# Shaping a minibinder for a U-box protein

We begin with a 63-residue helical minibinder that has no convincing way of sitting on its target, a U-box domain-containing protein from the Pentapetalae plants. Every structure and binding effect you will meet here is computed, and none is measured.

Here is the target, possibly a single domain of that protein: MLEIADPMQLVRLRPELFVELVRVLCDQISQQATKATLQLLVYICPRGRNKIKAAEAGVVPHLIDLLLNSSEKRVCEMILTVLDAVCRYAEGRSELLSHGAGLAIVSKKILRVSQVASERAVRILLSISKFCATINVLQEMLQLGVVAKLCLVLQLDCGSKTKERAREVLKLHARVWKNSPCIPTNLSSSYPD

And here is our starting binder: MTLEEAEELFSDDDFYHALSSADSAGNFFEEFSSPSGSSDKAKELAEKMSHSWQEVFGDVDDE

Backbone model:
Amino acid sequence: MLEIADPMQLVRLRPELFVELVRVLCDQISQQATKATLQLLVYICPRGRNKIKAAEAGVVPHLIDLLLNSSEKRVCEMILTVLDAVCRYAEGRSELLSHGAGLAIVSKKILRVSQVASERAVRILLSISKFCATINVLQEMLQLGVVAKLCLVLQLDCGSKTKERAREVLKLHARVWKNSPCIPTNLSSSYPD
Amino acid sequence: MTLEEAEELFSDDDFYHALSSADSAGNFFEEFSSPSGSSDKAKELAEKMSHSWQEVFGDVDDE
């Protein structure tokens, strides 16, 4: 919207705006409308209580659905940026974890899209690792290959802050992960014992 | 190894299926780097991951 230049207007956005923005994402009328909506959410969600309003409007499951179907670099970067902002809020983290595919698709985009996308995805995983790391979540992260990807992040030139965050995630839960199988064995017959 | 090469290897589901039979991720990375069954890029990947594994988990006590 052309008139969103006043910082006080950005703090006072009504919850109904976020419901309408989520409806645009859900309806998927056009890629242009989706991209414009994502750009607006990137701009407003870090400000004030807007991340809370977005989470309460149900933005998280729709962003995950979009991310599952998106391969375009800029779209993935915008989705992950909004998810990172919303995951600063406890209900945003809870919505991501309860989707069923949220942890998987965020993890998959690491080292798959761009350095910006990897940075955002690792920030999301760090938020989960600090505040939502039940034994079931940690085992799911291992089964999804998160540990393997973060180990590789430490060895690549993908930014010192991204490496630092990856190391923090691994160190926080090292005892759990060191002693656990990486993937359930019954789903693969490709590796003989 | 470049970032693009790493991204291509991580899209290979066979790589992750091989992890399922290992005693631990560290053991998989060491075994996967064996010359008998791996491409040069997969071996390089496994060696890098083994170094990270040792850096992070080498200090962690276990039984």

In each round, a script makes replacements in the best binder so far, which we call the baseline. They arrive in groups, so we cannot pin an outcome on any one of them.

## Round 1

The binder bearing p.Val56Lys and p.Asp61Gly is predicted to underperform the baseline. Helix 4 gains a positive charge and the tail loses a negative one, but neither binder settles into a reliable pose, so contacts cannot tell us why.

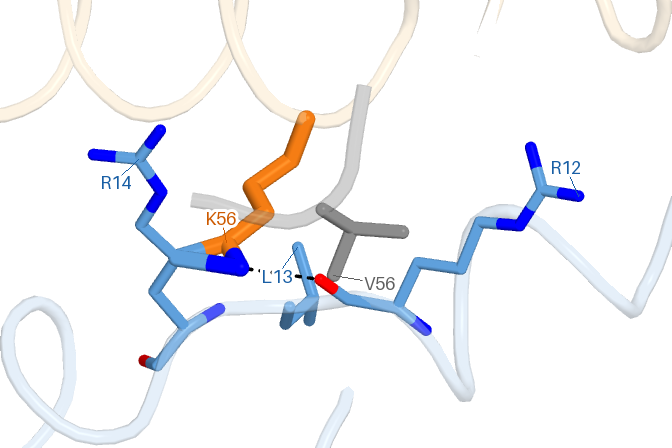
Here is p.Val56Lys near target Arg12, Leu13 and Arg14, with the old side chain gray, the new one orange and the target blue. Dashes in these pictures mark polar contacts in a single prediction; the text follows the consensus of the predictions, so the two can differ.

## Round 2

With p.Tyr16Glu, p.Ser20Thr and p.Met49Gly, the modelled grip is looser than before. Helices 2 and 4 each give up a large side chain that could be buried, though we still have no trustworthy interface to inspect.

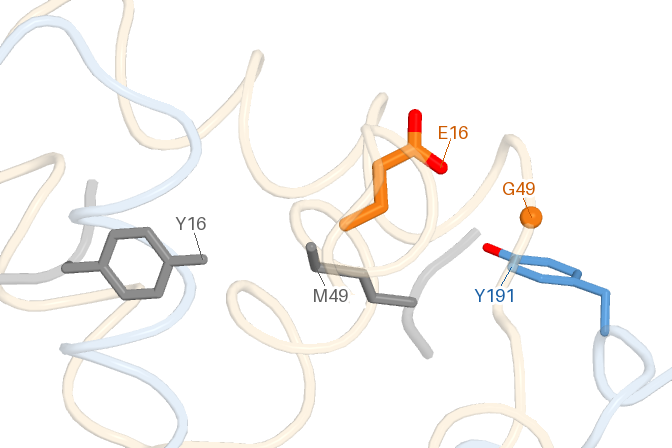
We see p.Met49Gly and p.Tyr16Glu, with target Tyr191.

## Round 3

Provided p.Glu7Phe, p.Tyr16Phe and p.Glu55Pro are present, the predicted hold loosens. Proline may disrupt helix 4, but the placement remains uncertain, and we keep the starting design.

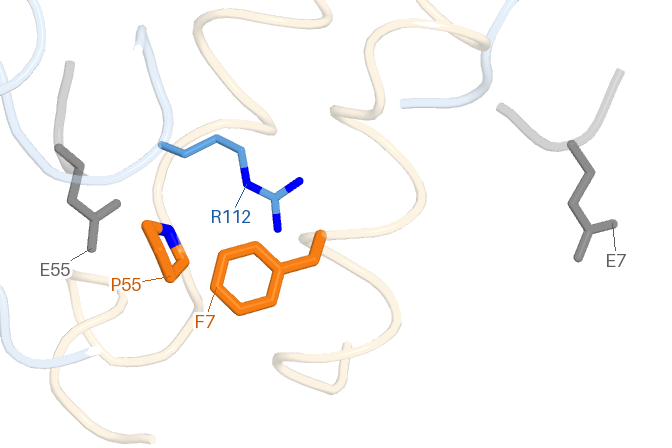
We see p.Glu7Phe and p.Glu55Pro, with target Arg112.

## Round 4

If we make p.Ser20Ile and p.Lys48Leu, the binder is expected to bind far better. Now a definite pose appears. Ile20, in helix 2, rests against target Leu144 and Gly145, while Leu48, in helix 4, meets target Leu152 and Gln155. Two polar side chains have become greasy ones, which plausibly suits these exposed leucines. We carry both forward.

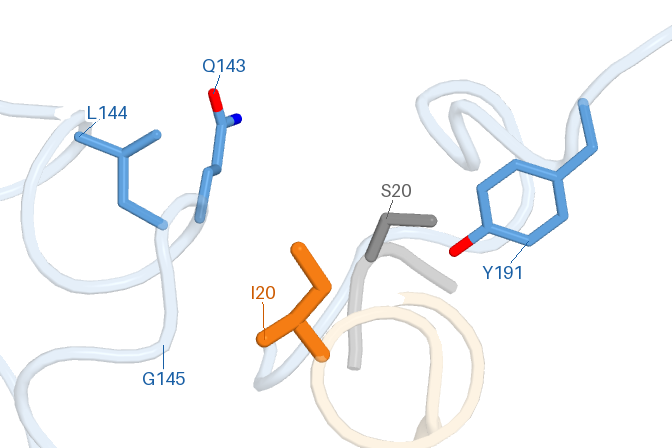
Here is p.Ser20Ile beside target Gln143, Leu144, Gly145 and Tyr191.

## Round 5

With p.Glu7Ser, p.Asp23Pro and p.Phe29Tyr, predicted binding is poorer. In helix 1, Glu7 lies along target Leu111, Arg112 and Ser114; the shorter serine trades all that for a hydrogen bond to the Arg112 backbone, perhaps a poor exchange. Binder positions 23 and 29 make little or no contact either way.

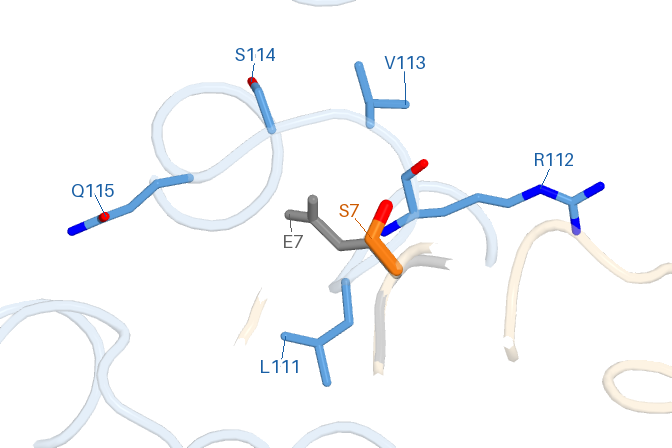
Here is p.Glu7Ser beside the target stretch from Leu111 to Gln115.

## Round 6

The binder bearing p.Leu3Phe, p.Phe10Trp and p.Asp61Glu falls short of the baseline in the prediction. Both larger rings reach more of the target, with Phe3 adding Leu111 and Leu156, among others, and Trp10 adding Ala148. But binder position 61 loses its backbone hydrogen bond with target Arg175, and binder Asp13 loses its salt bridge to target Lys108. Extra bulk may be displacing useful polar contacts.

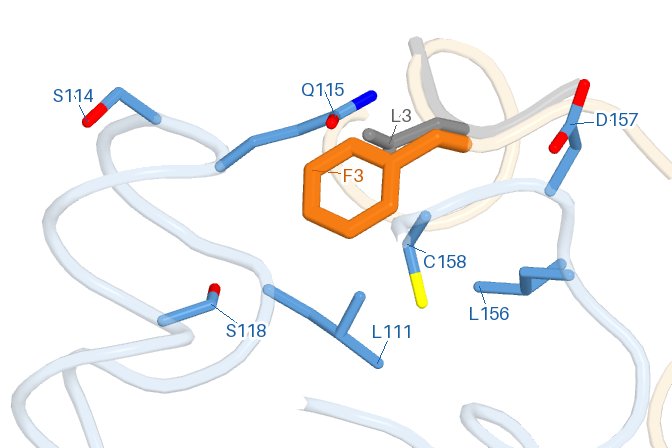
Here is p.Leu3Phe among target Leu111, Gln115, Leu156 and Cys158.

## Round 7

The p.Glu7Lys, p.His17Arg and p.Ser52Gly variant has a looser computed grip. Lys7 touches only target Val113, possibly because its positive charge is unwelcome beside target Arg112. Arg17 gives up the histidine's contact with target Tyr191, and Gly52 loses the serine's hydrogen bonds to target Cys151 and Gln155.

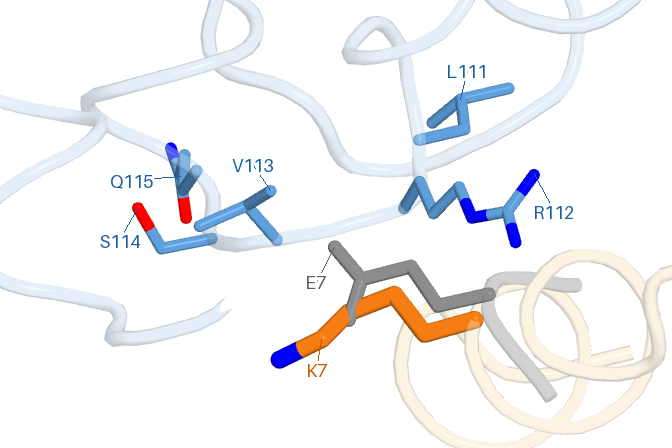
Here is p.Glu7Lys near target Leu111, Arg112, Val113 and Ser114.

## Round 8

Once p.Asp13Tyr, p.Phe28Ile and p.Val56Leu are in place, the predicted hold loosens sharply, and we lose any reliable pose. Binder Asp13 bridges target Lys108 and Arg112, which uncharged tyrosine cannot do, so it is a natural suspect. However, Leu56 could also fit badly where valine meets target Leu170 and Lys171. Binder Phe28 has no stable contact to lose.

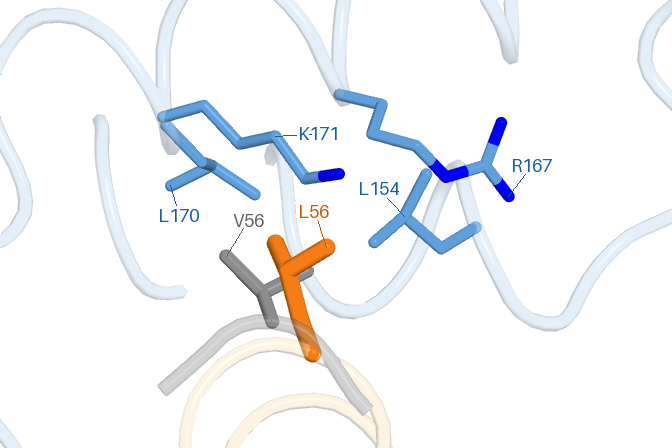
Here is p.Val56Leu near target Leu154, Arg167, Leu170 and Lys171.

## Round 9

If we make p.Ala6Thr, p.Ser11Tyr and p.Ile20Val, the binder is expected to bind far worse, again without a clear pose. Binder Ala6 and Ser11 only graze the target around Leu111 and Arg112, so larger residues might crowd that loop. Valine also shortens the side chain facing target Leu144.

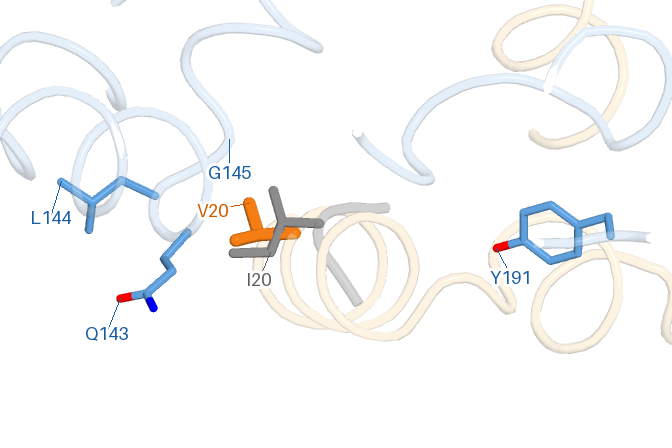
Here is p.Ile20Val beside target Gln143, Leu144 and Gly145.

## Round 10

With p.Met1Phe, p.Ala25Trp and p.Phe28Leu, binding is likely to be poorer, by the computation. Positions 1 and 28 change little, while Trp25 finds new contacts with target Val147, Ala148, Cys151 and Pro184. Meanwhile binder Phe57 leaves target Val147 and Leu170, and binder His51 leaves target Gln155. The new ring may be competing with helix 4 for room.

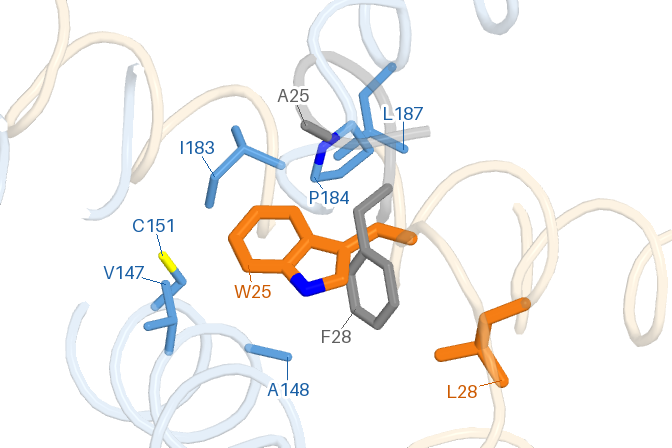
We see p.Ala25Trp and p.Phe28Leu, with target Val147, Ala148, Cys151 and Pro184.

## Round 11

The binder bearing p.His17Glu, p.Ala25Pro and p.Glu63Asn is predicted to perform like the baseline. None of the new residues keeps a steady contact, and position 17 lets go of target Tyr191. Elsewhere, gains and losses may cancel: binder Phe57, for instance, swaps target Leu170 for Trp177. We keep the baseline.

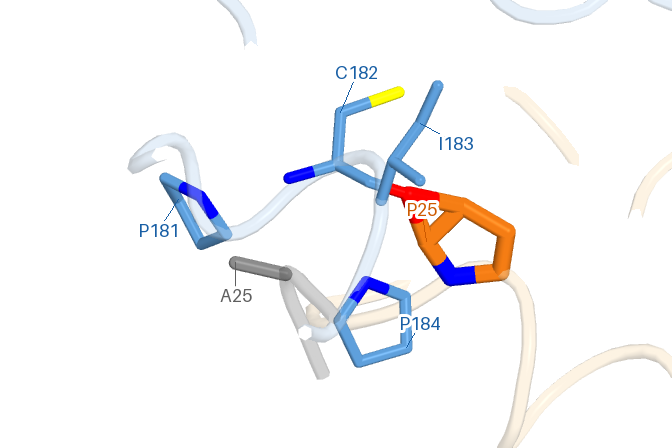
Here is p.Ala25Pro near the target loop from Pro181 to Pro184.

## Round 12

With p.Ser52Gly, p.Trp53Tyr and p.Glu63Asn, the modelled grip is tighter than before. The pose shifts. Where Trp53 leans on target Lys178, Tyr53 settles among target Val147, Ala148, Cys151 and Ile183. Gly52 again sacrifices hydrogen bonds, and Asn63 has no lasting contact. Perhaps the smaller residues together let helix 4 seat its ring on this hydrophobic patch. All three enter the baseline.

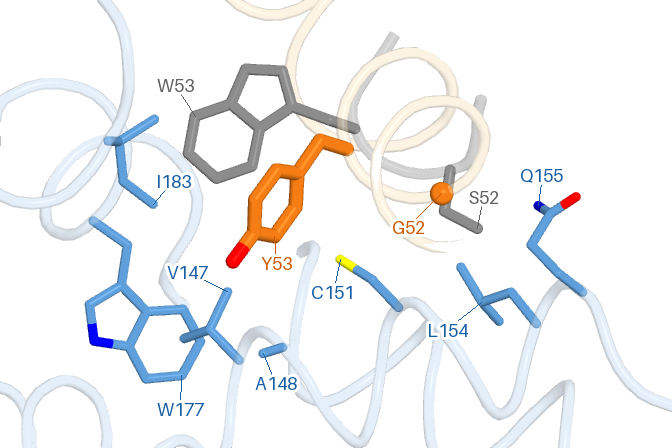
We see p.Trp53Tyr and p.Ser52Gly among target Val147, Ala148, Cys151, Gln155 and Ile183.

## Round 13

Provided p.Phe10Tyr and p.Glu47Gln are present, the predicted hold loosens greatly. Phe10 nestles against target Leu111, Lys149 and Leu152, whereas Tyr10 keeps only a backbone hydrogen bond with target Arg112. The pose moves, and binder Asp13 loses both salt bridges. Since position 47 stays off the target, I suspect the added hydroxyl, which is costly to bury.

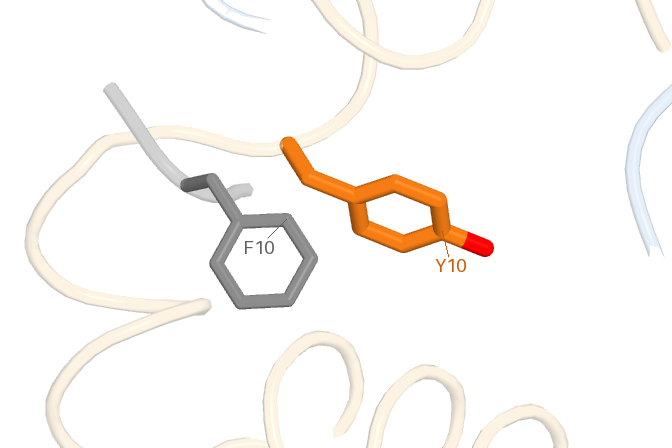
Here is p.Phe10Tyr, with no target residue close enough to draw.

## Round 14

If we make p.Phe10Ile, p.Ile20Val and p.Asn63Leu, the binder is expected to bind worse. Ile10 touches target Leu111 and Arg112 but misses Lys149 and Leu152, suggesting that it lacks the ring's reach. Val20 still meets target Leu144, and Leu63 merely brushes target Arg175.

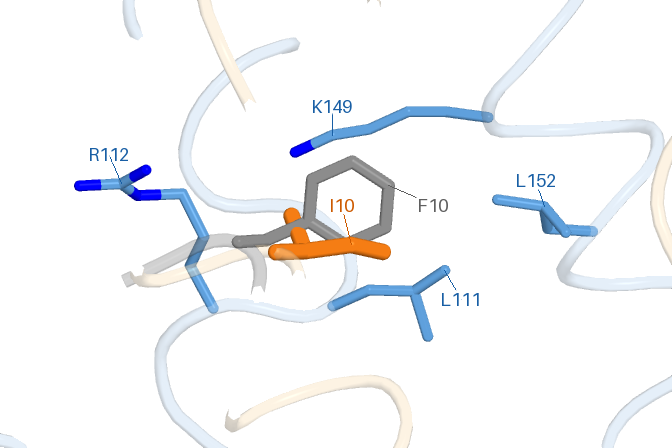
Here is p.Phe10Ile with target Leu111, Arg112, Lys149 and Leu152.

## Round 15

With p.Ser11Gly, p.His51Pro and p.Tyr53Phe, predicted binding is much poorer. As the pose shifts, Phe53 keeps target Cys151 and finds Leu187, but leaves Val147, Ala148 and Ile183. Pro51 hardly reaches the histidine's partner, target Gln155, and Gly11 loses a faint contact with target Arg112. Proline and glycine both tend to destabilize helices, so we cannot simply blame the missing hydroxyl.

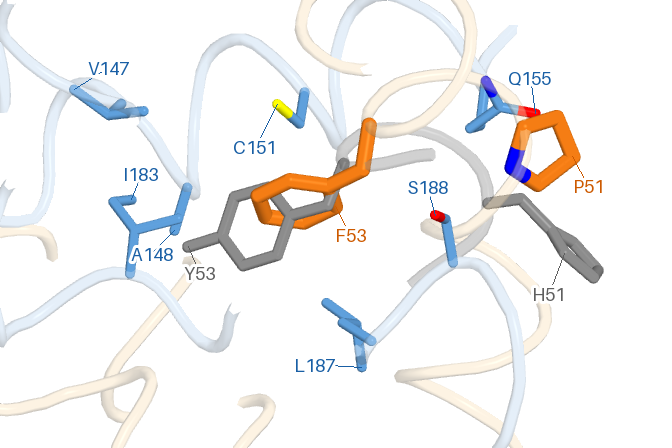
We see p.Tyr53Phe and p.His51Pro, with target Cys151, Gln155, Ile183 and Leu187.

## Round 16

The binder bearing p.Leu19Phe, p.Ser50Tyr and p.Gln54Trp is predicted to outperform the baseline. The old residues make little or no contact. Now Phe19 reaches target Ala148 and Leu152, while Tyr50 and Trp54, a helical turn apart, both cover target Leu187. That added burial plausibly outweighs the packing lost between binder Ile20 and target Leu144, and between binder Tyr53 and target Val147. We keep all three.

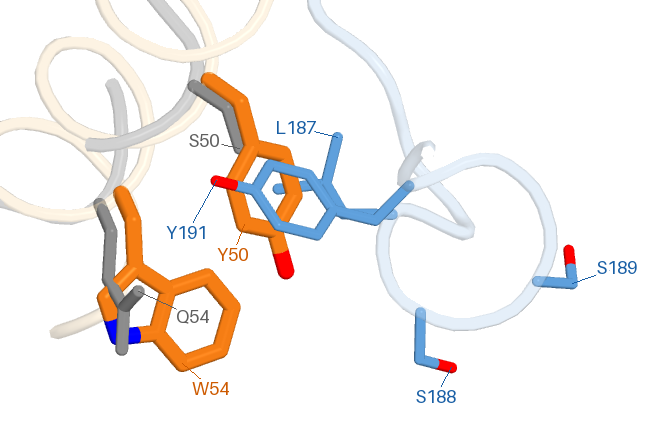
We see p.Gln54Trp and p.Ser50Tyr near target Leu187, Ser188 and Tyr191.

## Round 17

The p.Tyr16Glu and p.His51Ala variant has a far looser computed grip, with no dependable pose. Binder Tyr16 lies against target Lys108, while His51 only skims target Gln155. You might expect glutamate to suit a lysine, but the ring's packing may matter more than charge here.

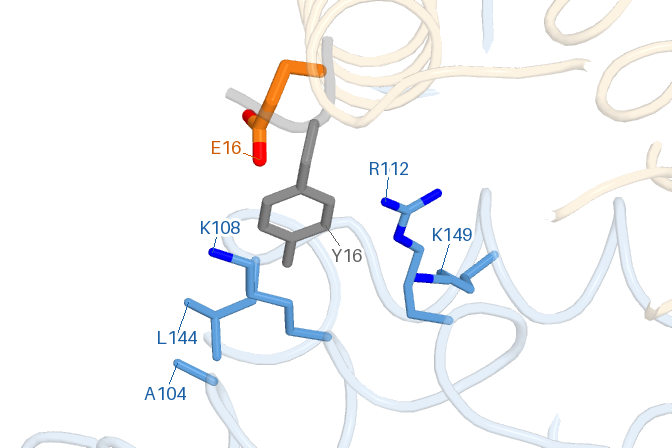
Here is p.Tyr16Glu near target Ala104, Lys108, Arg112 and Leu144.

## Round 18

With p.Ile20Thr and p.Tyr53Arg present, the predicted hold loosens. Position 20 is marginal before and after. Arg53 keeps target Ile183 and hydrogen-bonds to the target's Lys178 backbone, but abandons Ala148, Cys151 and Pro184, a patch probably ill suited to a charge. The pose shifts, and binder Trp54 loses target Leu187.

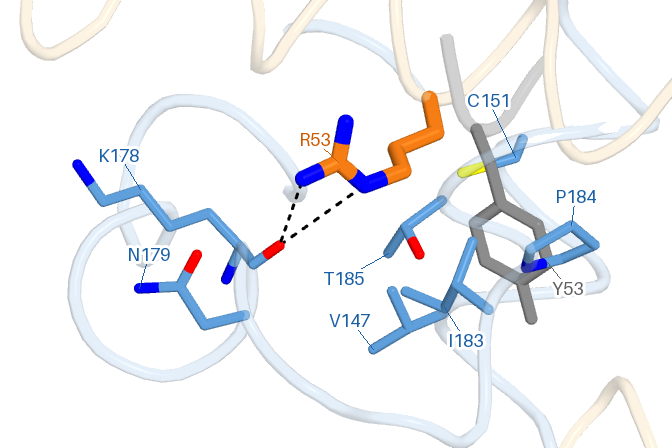
Here is p.Tyr53Arg with target Cys151, Lys178, Ile183 and Thr185.

## What this target wants

Our best design comes from round 16 and combines the replacements of rounds 4, 12 and 16. It has a confidently modelled interface and is predicted to bind far better than the start.

Here is its sequence: MTLEEAEELFSDDDFYHAFISADSAGNFFEEFSSPSGSSDKAKELAELMYHGYWEVFGDVDDN

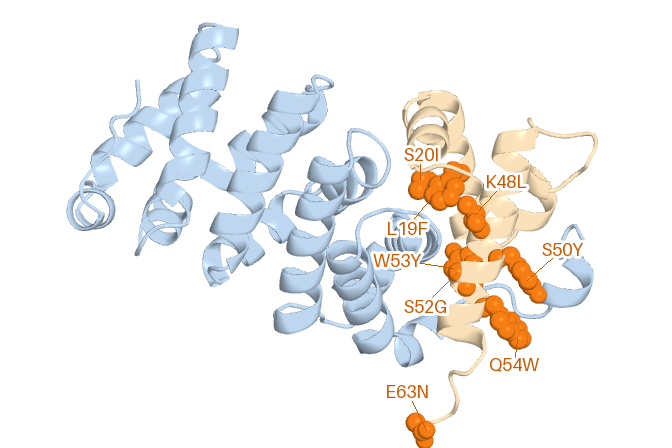
This is the final complex, with the target pale blue, the binder pale orange and side chains that differ from the start as orange spheres.

The predictions favor broad hydrophobic coverage. Around target Leu152, that means phenylalanines at binder positions 10 and 19, supported by Leu45 and Met49, with Leu48 nearby against target Gln155. Along helix 4, they favor Tyr53 on target Ala148, Cys151 and Ile183, aromatic rings at 50 and 54 over target Leu187, and Phe57 against target Val147 and Trp177.

They also favor acidic residues facing the target's basic ones: binder Asp13 bridging Lys108 and Arg112, Glu7 alongside Arg112, and Glu55 paired with Arg167. Binder Tyr16 adds a ring against target Lys108.

With the caution that every replacement had company, the predictions argue against moving away from phenylalanine at binder position 10, removing the acids at 7 and 13, putting charges at 16 or 53, and placing proline in helix 4. Added bulk looks most useful where it covers exposed hydrophobic surface without dislodging these anchors.